A phenylalanine at the end of a helix, with valines and a leucine for neighbors and charged residues around them, marks this site on the chi subunit of DNA polymerase III from Gammaproteobacteria. The binder is a nanobody, and both chains are numbered sequentially, without an antibody scheme.

Target sequence: MGASGYCRYCLESGRAERRNRTSRSAVDGIPAPGLMSKVSFYLLKQDQAVERYVFACRLCEKVFAQGLKVYIHTDTAEQAQYMDDLLWSFRPDSFLPHALIDTEIEEDVTIVIGHGEQHQPGYDVLINLGEEVPSFFSEYPRVAEIVTAADEEKQRGRQRWSSYKEAGAELESHQA

Starting nanobody: EVQLVESGGGLVQAGGSLRLSCVASGITVERALLAWYRQPPGNERDWVATILRKHLQYADSVKGRFTVSRDNAKNTLYLQMNSLEPEDTATYYCWDDIRRIWGQGTLVTVSS

Predicted starting complex, target first:
């Protein structure tokens, strides 16, 4: 069940903004190979797993208002379906055109939800609702990570933070 | 304006059952992301269960004993509580997670 993003993380250091120590390897002013992603960690005060998904809806609303396109990554088809259902229920107050990646995607859709190794190249923002950093994250100029206050989710958030750091991403965090 | 009104609380003996209702106005329970929370005396509110469409989730402490359902025609969310234990004593609240709206709560007291 997609809502079974139940209870698995801690991020022990709290909400400190992380400076990206070395996100570029340019020595002569040429940008580093493999375009640098800016990864933003949103640290929620709530501890319920559902809040990660609700916050993703709010990010989609903000990104949509900027005229940008979002890919939402989940680990399973069940998670993707849950997120799709939530966006549909979220929409009564604002229209957020969205679709599952394995369906016919209409031209006006700007929010696509997928799972596993699927993704939507060329989109502006990756929202990661998976357990691990997706292998394709560096294809997106902006990446959003969402971590609830639950201890297990904070721990997994720290693991993802470390993975992004090892991959050379520019990291920052926000209290949400 | 969104309102959530809980009812059905009361005094019940351990092992008993009780059904709580949450009548909504200003939203449609069929489409809403809704939850039950409970606040034991002197404690923080604890999550009990969540419903979105056909997606149901329960706290471990209530799995197999509590069931969430809804009646779309009456725009009402239910919490069926079976095999009640004294630690289930709390004020129970209905919560609209998207709109961040609480009901007023209904007190459940489970006596030994």

Every structure and effect on binding here is a computational judgment drawn from a predicted interface, and none is measured.

At the start, the binder's CDR1 loop rests Leu33 on target Val50 and Leu86, while CDR2 covers target Tyr82, Asp85 and Leu86. In CDR3, Ile98 meets the phenylalanine, Phe90, and Asp97 and Arg100 face target Glu51.

What happens with K54E in CDR2 and I98A and R100E in CDR3? The candidate is predicted to bind much more weakly. Binder Ala98 keeps the contact with target Phe90, and Glu100 forms a salt bridge to target Arg58 in place of the arginine's bridge to Glu51. Position 54, previously without a steady contact, now puts a negative charge near target Asp85. That repulsion may outweigh any gains.

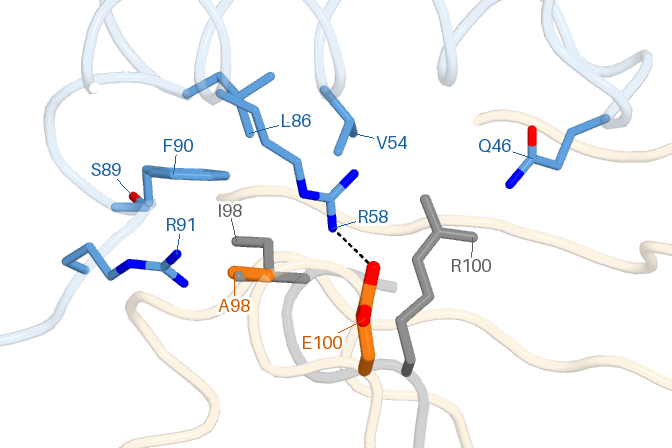
I98A and R100E near target Arg58, Phe90 and Arg91, with old side chains gray, new ones orange and target residues blue. Here and below, any dashes link polar atoms that lie close in one sampled model; some don't hold up in repeat predictions, and the text doesn't count them.

How does the starting design take L33A and I98A? The pair is predicted to be very harmful, and no reliable pose emerges. Binder Leu33 covered target Val50 and Leu86, and Ile98 covered Phe90, so trimming both plausibly removes too much nonpolar surface at once.

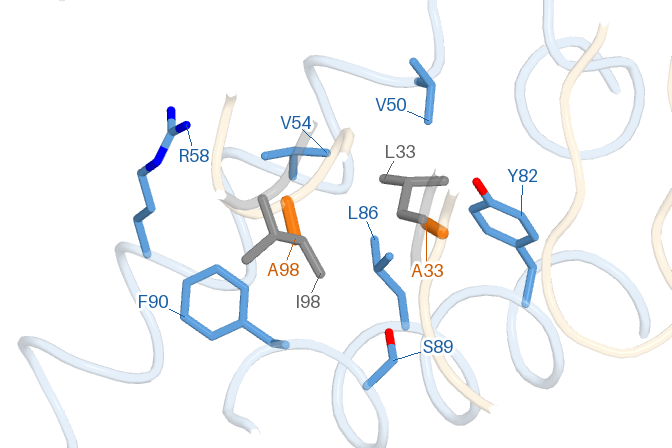
L33A and I98A with target Val50, Leu86 and Phe90.

What if D97Y accompanies I98A and R100E? This set is predicted to boost binding, and it becomes the working design. Binder Asp97 sat near the like charge of target Glu51, whereas the neutral tyrosine lies against Val50, Glu51 and Val54. Binder Glu100 pairs with target Arg58, and Ala98 still touches Phe90. The first candidate shares those last two mutations, so the difference lies in adding Tyr97, keeping Lys54, or both.

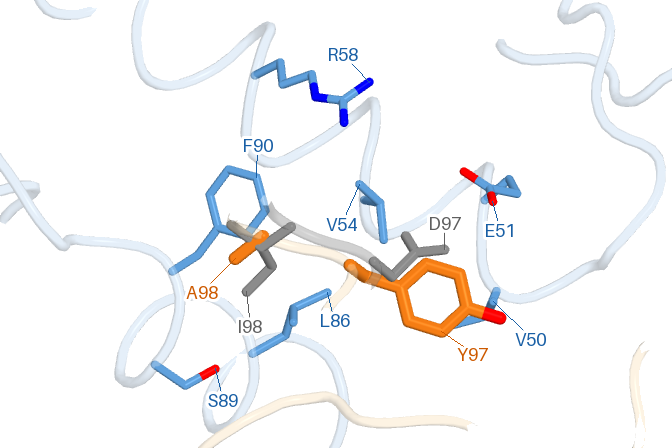
D97Y and I98A beside target Val50, Glu51, Val54 and Phe90.

What comes of L56V in CDR2 with the reversions A98I and E100R? They are predicted to diminish binding sharply, leaving no dependable pose. Binder Leu56 had no steady contact, while Glu100 was paired with target Arg58. Restoring a positive charge there is a likely cost, though the bulkier residue by target Phe90 or a change within CDR2 could contribute.

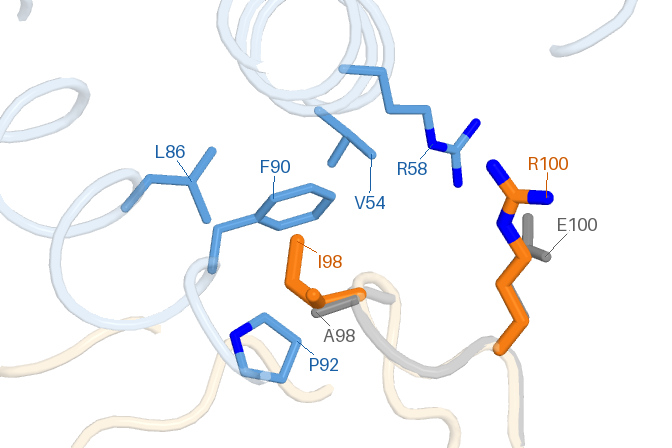
E100R and A98I laid onto the earlier design's pose, near target Arg58 and Phe90.

And Y97P together with E100R? Much weaker binding is predicted. Binder Pro97 only grazes the target helix that tyrosine covered, and proline may also constrain the loop. Binder Arg100 regains its salt bridge to target Glu51 but again sits near the positive Arg58. New hydrogen bonds elsewhere in CDR3 apparently do not compensate.

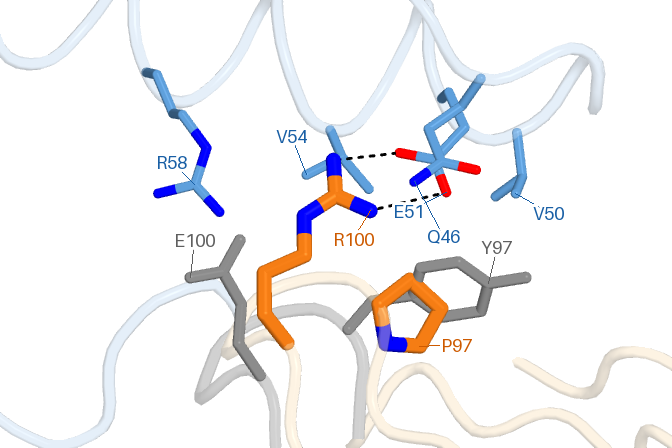
Y97P and R100's return through E100R, with target Glu51, Val54 and Arg58.

How do L52V and Y97D fare? They are predicted to be strongly harmful, and the binder cannot be placed with any certainty. Valine has less reach than binder Leu52, which spanned target Tyr82, Asp85 and Leu86. Aspartate gives up the ring at 97 and would return a negative charge to the vicinity of target Glu51. Either could explain the loss.

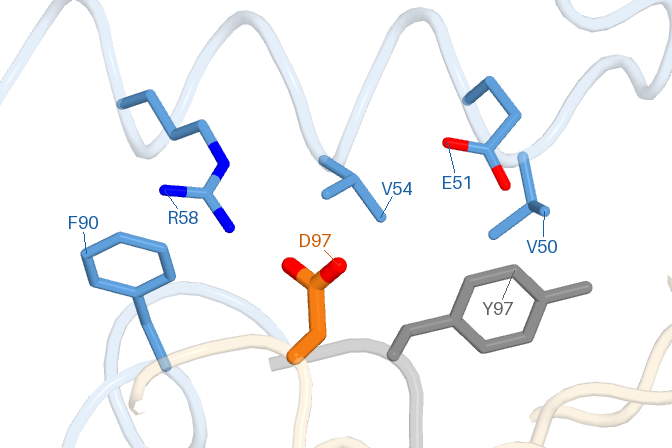
Y97D near target Val50, Glu51 and Val54.

What about L52Y, R53G and Y97L? This candidate is predicted to bind far more weakly, with no settled pose. Tyrosine may crowd the space binder Leu52 filled, glycine removes a side chain that lay on target Asp85, and leucine offers target Val50 and Val54 less surface than a ring. Their effects cannot be separated.

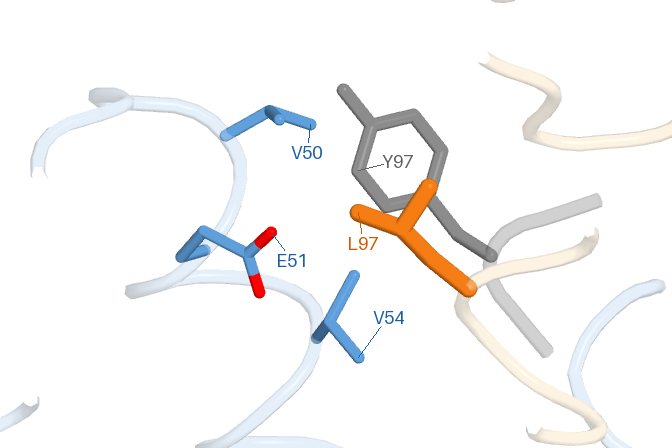
Y97L with target Val50, Glu51 and Val54.

Where do A32I and L33D in CDR1, plus L52P, lead? They are predicted to diminish binding greatly, and no trustworthy complex results. Binder Ala32 only brushed target Ser89, but both leucines lay on Leu86. A charge facing that nonpolar patch is probably costly, and proline could distort CDR2.

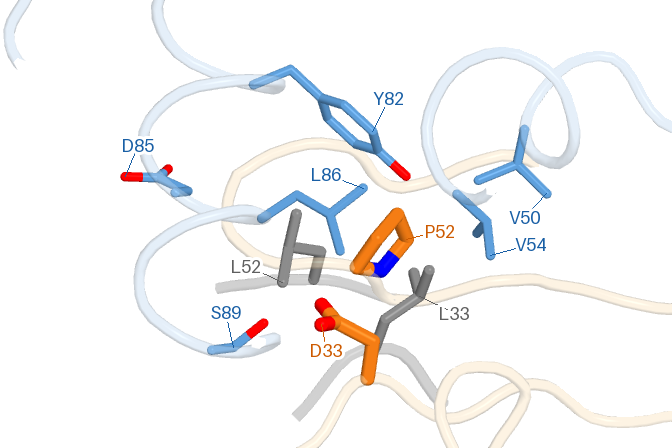
L33D and L52P laid onto the earlier design's pose, by target Val50, Tyr82 and Leu86.

What is the effect of L33A with R53K? The pair is predicted to be helpful and joins the working design. Binder Lys53 adds a salt bridge to target Asp85, where arginine only leaned. Binder Ala33 retreats to light contact with target Leu86 and Ser89. Elsewhere, binder Arg99 gains a salt bridge to target Asp93 and a hydrogen bond to Ser89, and the Ala98 backbone bonds to Arg58. Binder Arg31 lets go of target Ser89, as Tyr97 does of Glu51. L33A also appeared in a much weaker candidate, so its effect may depend on the residues around it.

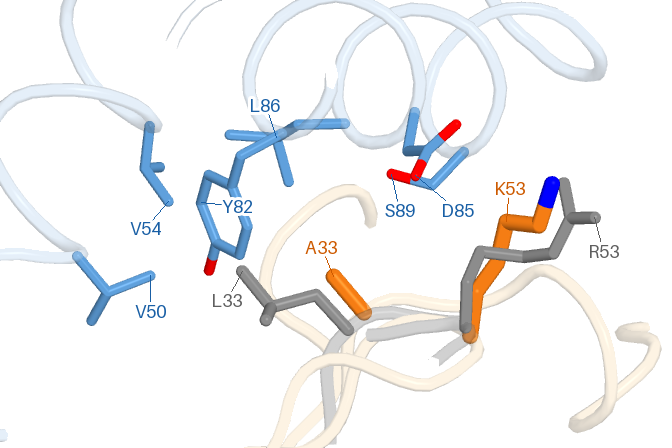
L33A and R53K near target Asp85, Leu86 and Ser89.

How does the interface respond to L52T, H55E and E100V? Binding is predicted to fall steeply, with no convincing pose. Threonine is smaller and more polar than binder Leu52. Glutamate replaces a histidine that hydrogen-bonded to target Asp85, inviting repulsion, and valine cannot keep the salt bridge to target Arg58. Each is a plausible liability.

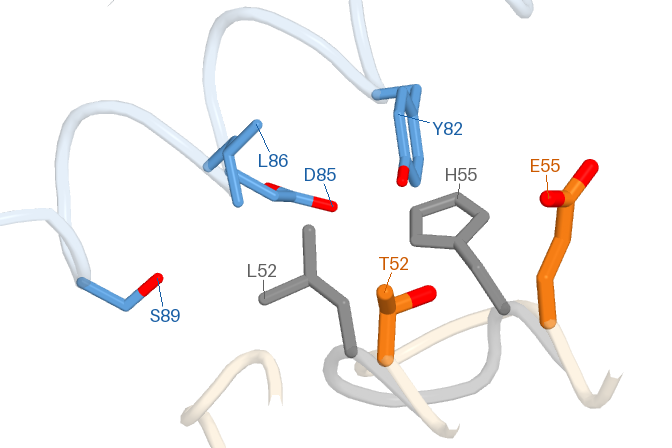
L52T and H55E beside target Tyr82, Asp85 and Leu86.

What follows from V29I in CDR1 with H55Y and Q57E in CDR2? The candidate is predicted to bind more tightly, and all three mutations are carried forward. Binder Tyr55 stays against target Tyr82 but lacks histidine's hydrogen bond to Asp85. Neither Ile29 nor Glu57 steadily touches the target, although binder Arg99 gains a bond to the backbone of target Arg91. These contacts do not clearly explain the improvement.

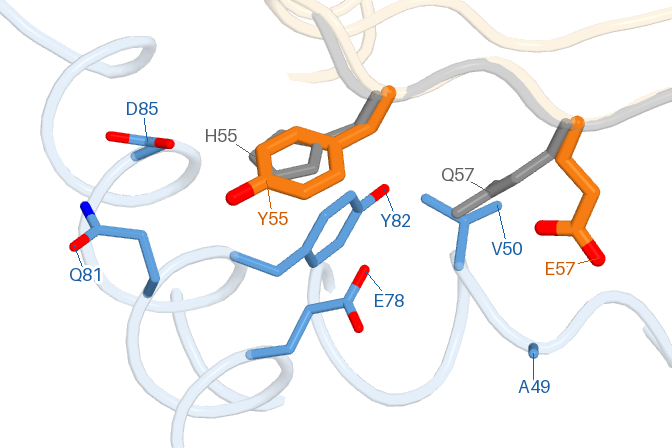
H55Y and Q57E with target Val50, Tyr82 and Asp85.

What do L52I, Y97I and R99G do together? They are predicted to be very harmful, leaving the binder's placement unresolved. Glycine removes the side chain with which binder Arg99 held target Ser89, Arg91 and Asp93. The isoleucines branch close to the backbone and may fit the target helices less well than leucine and tyrosine did.

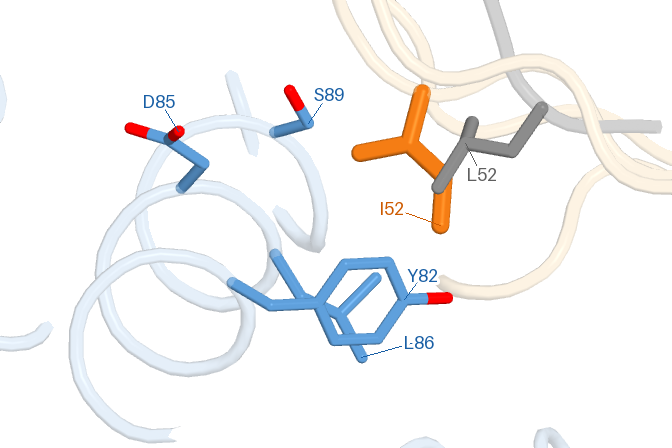
L52I near target Tyr82, Asp85 and Leu86.

How about T50M and K53I, both in CDR2? They are predicted to be harmless but no real gain, so the working design stays. Binder Met50 rests on target Val50, which threonine hardly reached. Binder Ile53 still touches target Asp85 without the salt bridge, while Tyr55 picks up a hydrogen bond to that aspartate. The gains and the loss may cancel.

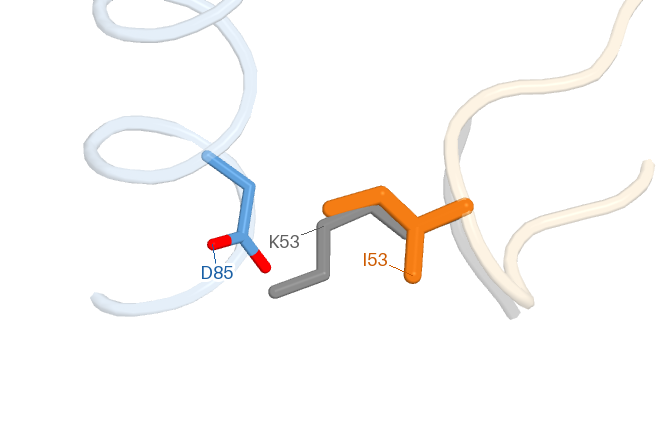
K53I beside target Asp85.

What results from A32T, Y55F and R99K? The set is predicted to diminish binding markedly. Binder Thr32 skims target Ser89 as alanine did, and Phe55 keeps Tyr82 while adding Glu78. The clearest loss is at binder position 99, where lysine lies on target Pro92 and drops the links to Ser89, Arg91 and Asp93. Arginine's broad, forked tip can serve several partners at once, which suggests that charge alone is not enough here.

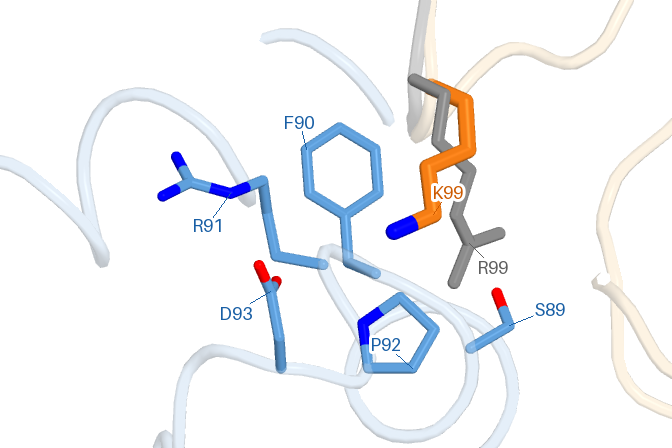
R99K with target Ser89, Arg91, Pro92 and Asp93.

What happens with T50K, Y55K and E100Y? The candidate is predicted to bind much more weakly, and in a different pose. Binder Lys50 reaches target Trp88 and nearby backbone, while Lys55 leaves Tyr82 to pair with Asp84 and Asp85. Binder Tyr100 loses Arg58 altogether. The new contacts belong to another arrangement and seem a poor substitute for the old ones.

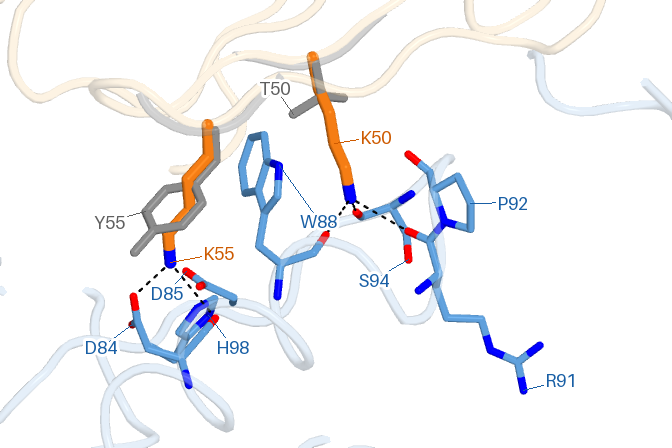
Y55K and T50K, with the old binder laid onto the new pose, near target Asp84, Asp85 and Trp88.

The best design overall carries V29I, L33A, R53K, H55Y, Q57E, D97Y, I98A and R100E, and it is predicted to bind far more tightly than the start, in a well-defined pose.

Final nanobody: EVQLVESGGGLVQAGGSLRLSCVASGITIERAALAWYRQPPGNERDWVATILKKYLEYADSVKGRFTVSRDNAKNTLYLQMNSLEPEDTATYYCWDYAREIWGQGTLVTVSS

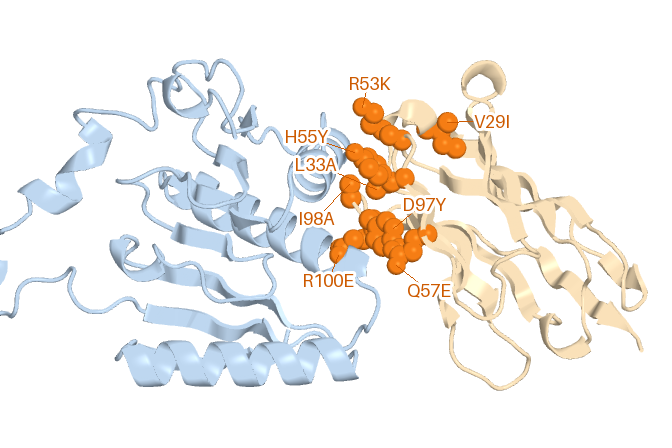
The final complex, with the target pale blue, the binder pale orange and side chains that differ from the start as orange spheres.

The predictions favor a binder that covers this target's nonpolar patch and matches the charges around it. In CDR3, that means tyrosine at 97 over target Val50 and Val54, a small residue at 98 by Phe90, arginine at 99 for Asp93 and the nearby backbone, and glutamate at 100 opposite Arg58. In CDR2, they favor leucine at 52 across target Tyr82, Asp85 and Leu86, and a ring at 55 against Tyr82. Lysine at binder position 53 suits target Asp85, though its salt bridge appears dispensable alongside Met50. The binder's framework adds Trp47 against target Gln48.

The predictions disfavor acidic side chains near target Asp85 or Glu51, a positive charge beside Arg58, and each tested replacement of binder Leu52, Tyr97 or Arg99. Because the mutations always come in groups, these preferences are inferences from combinations.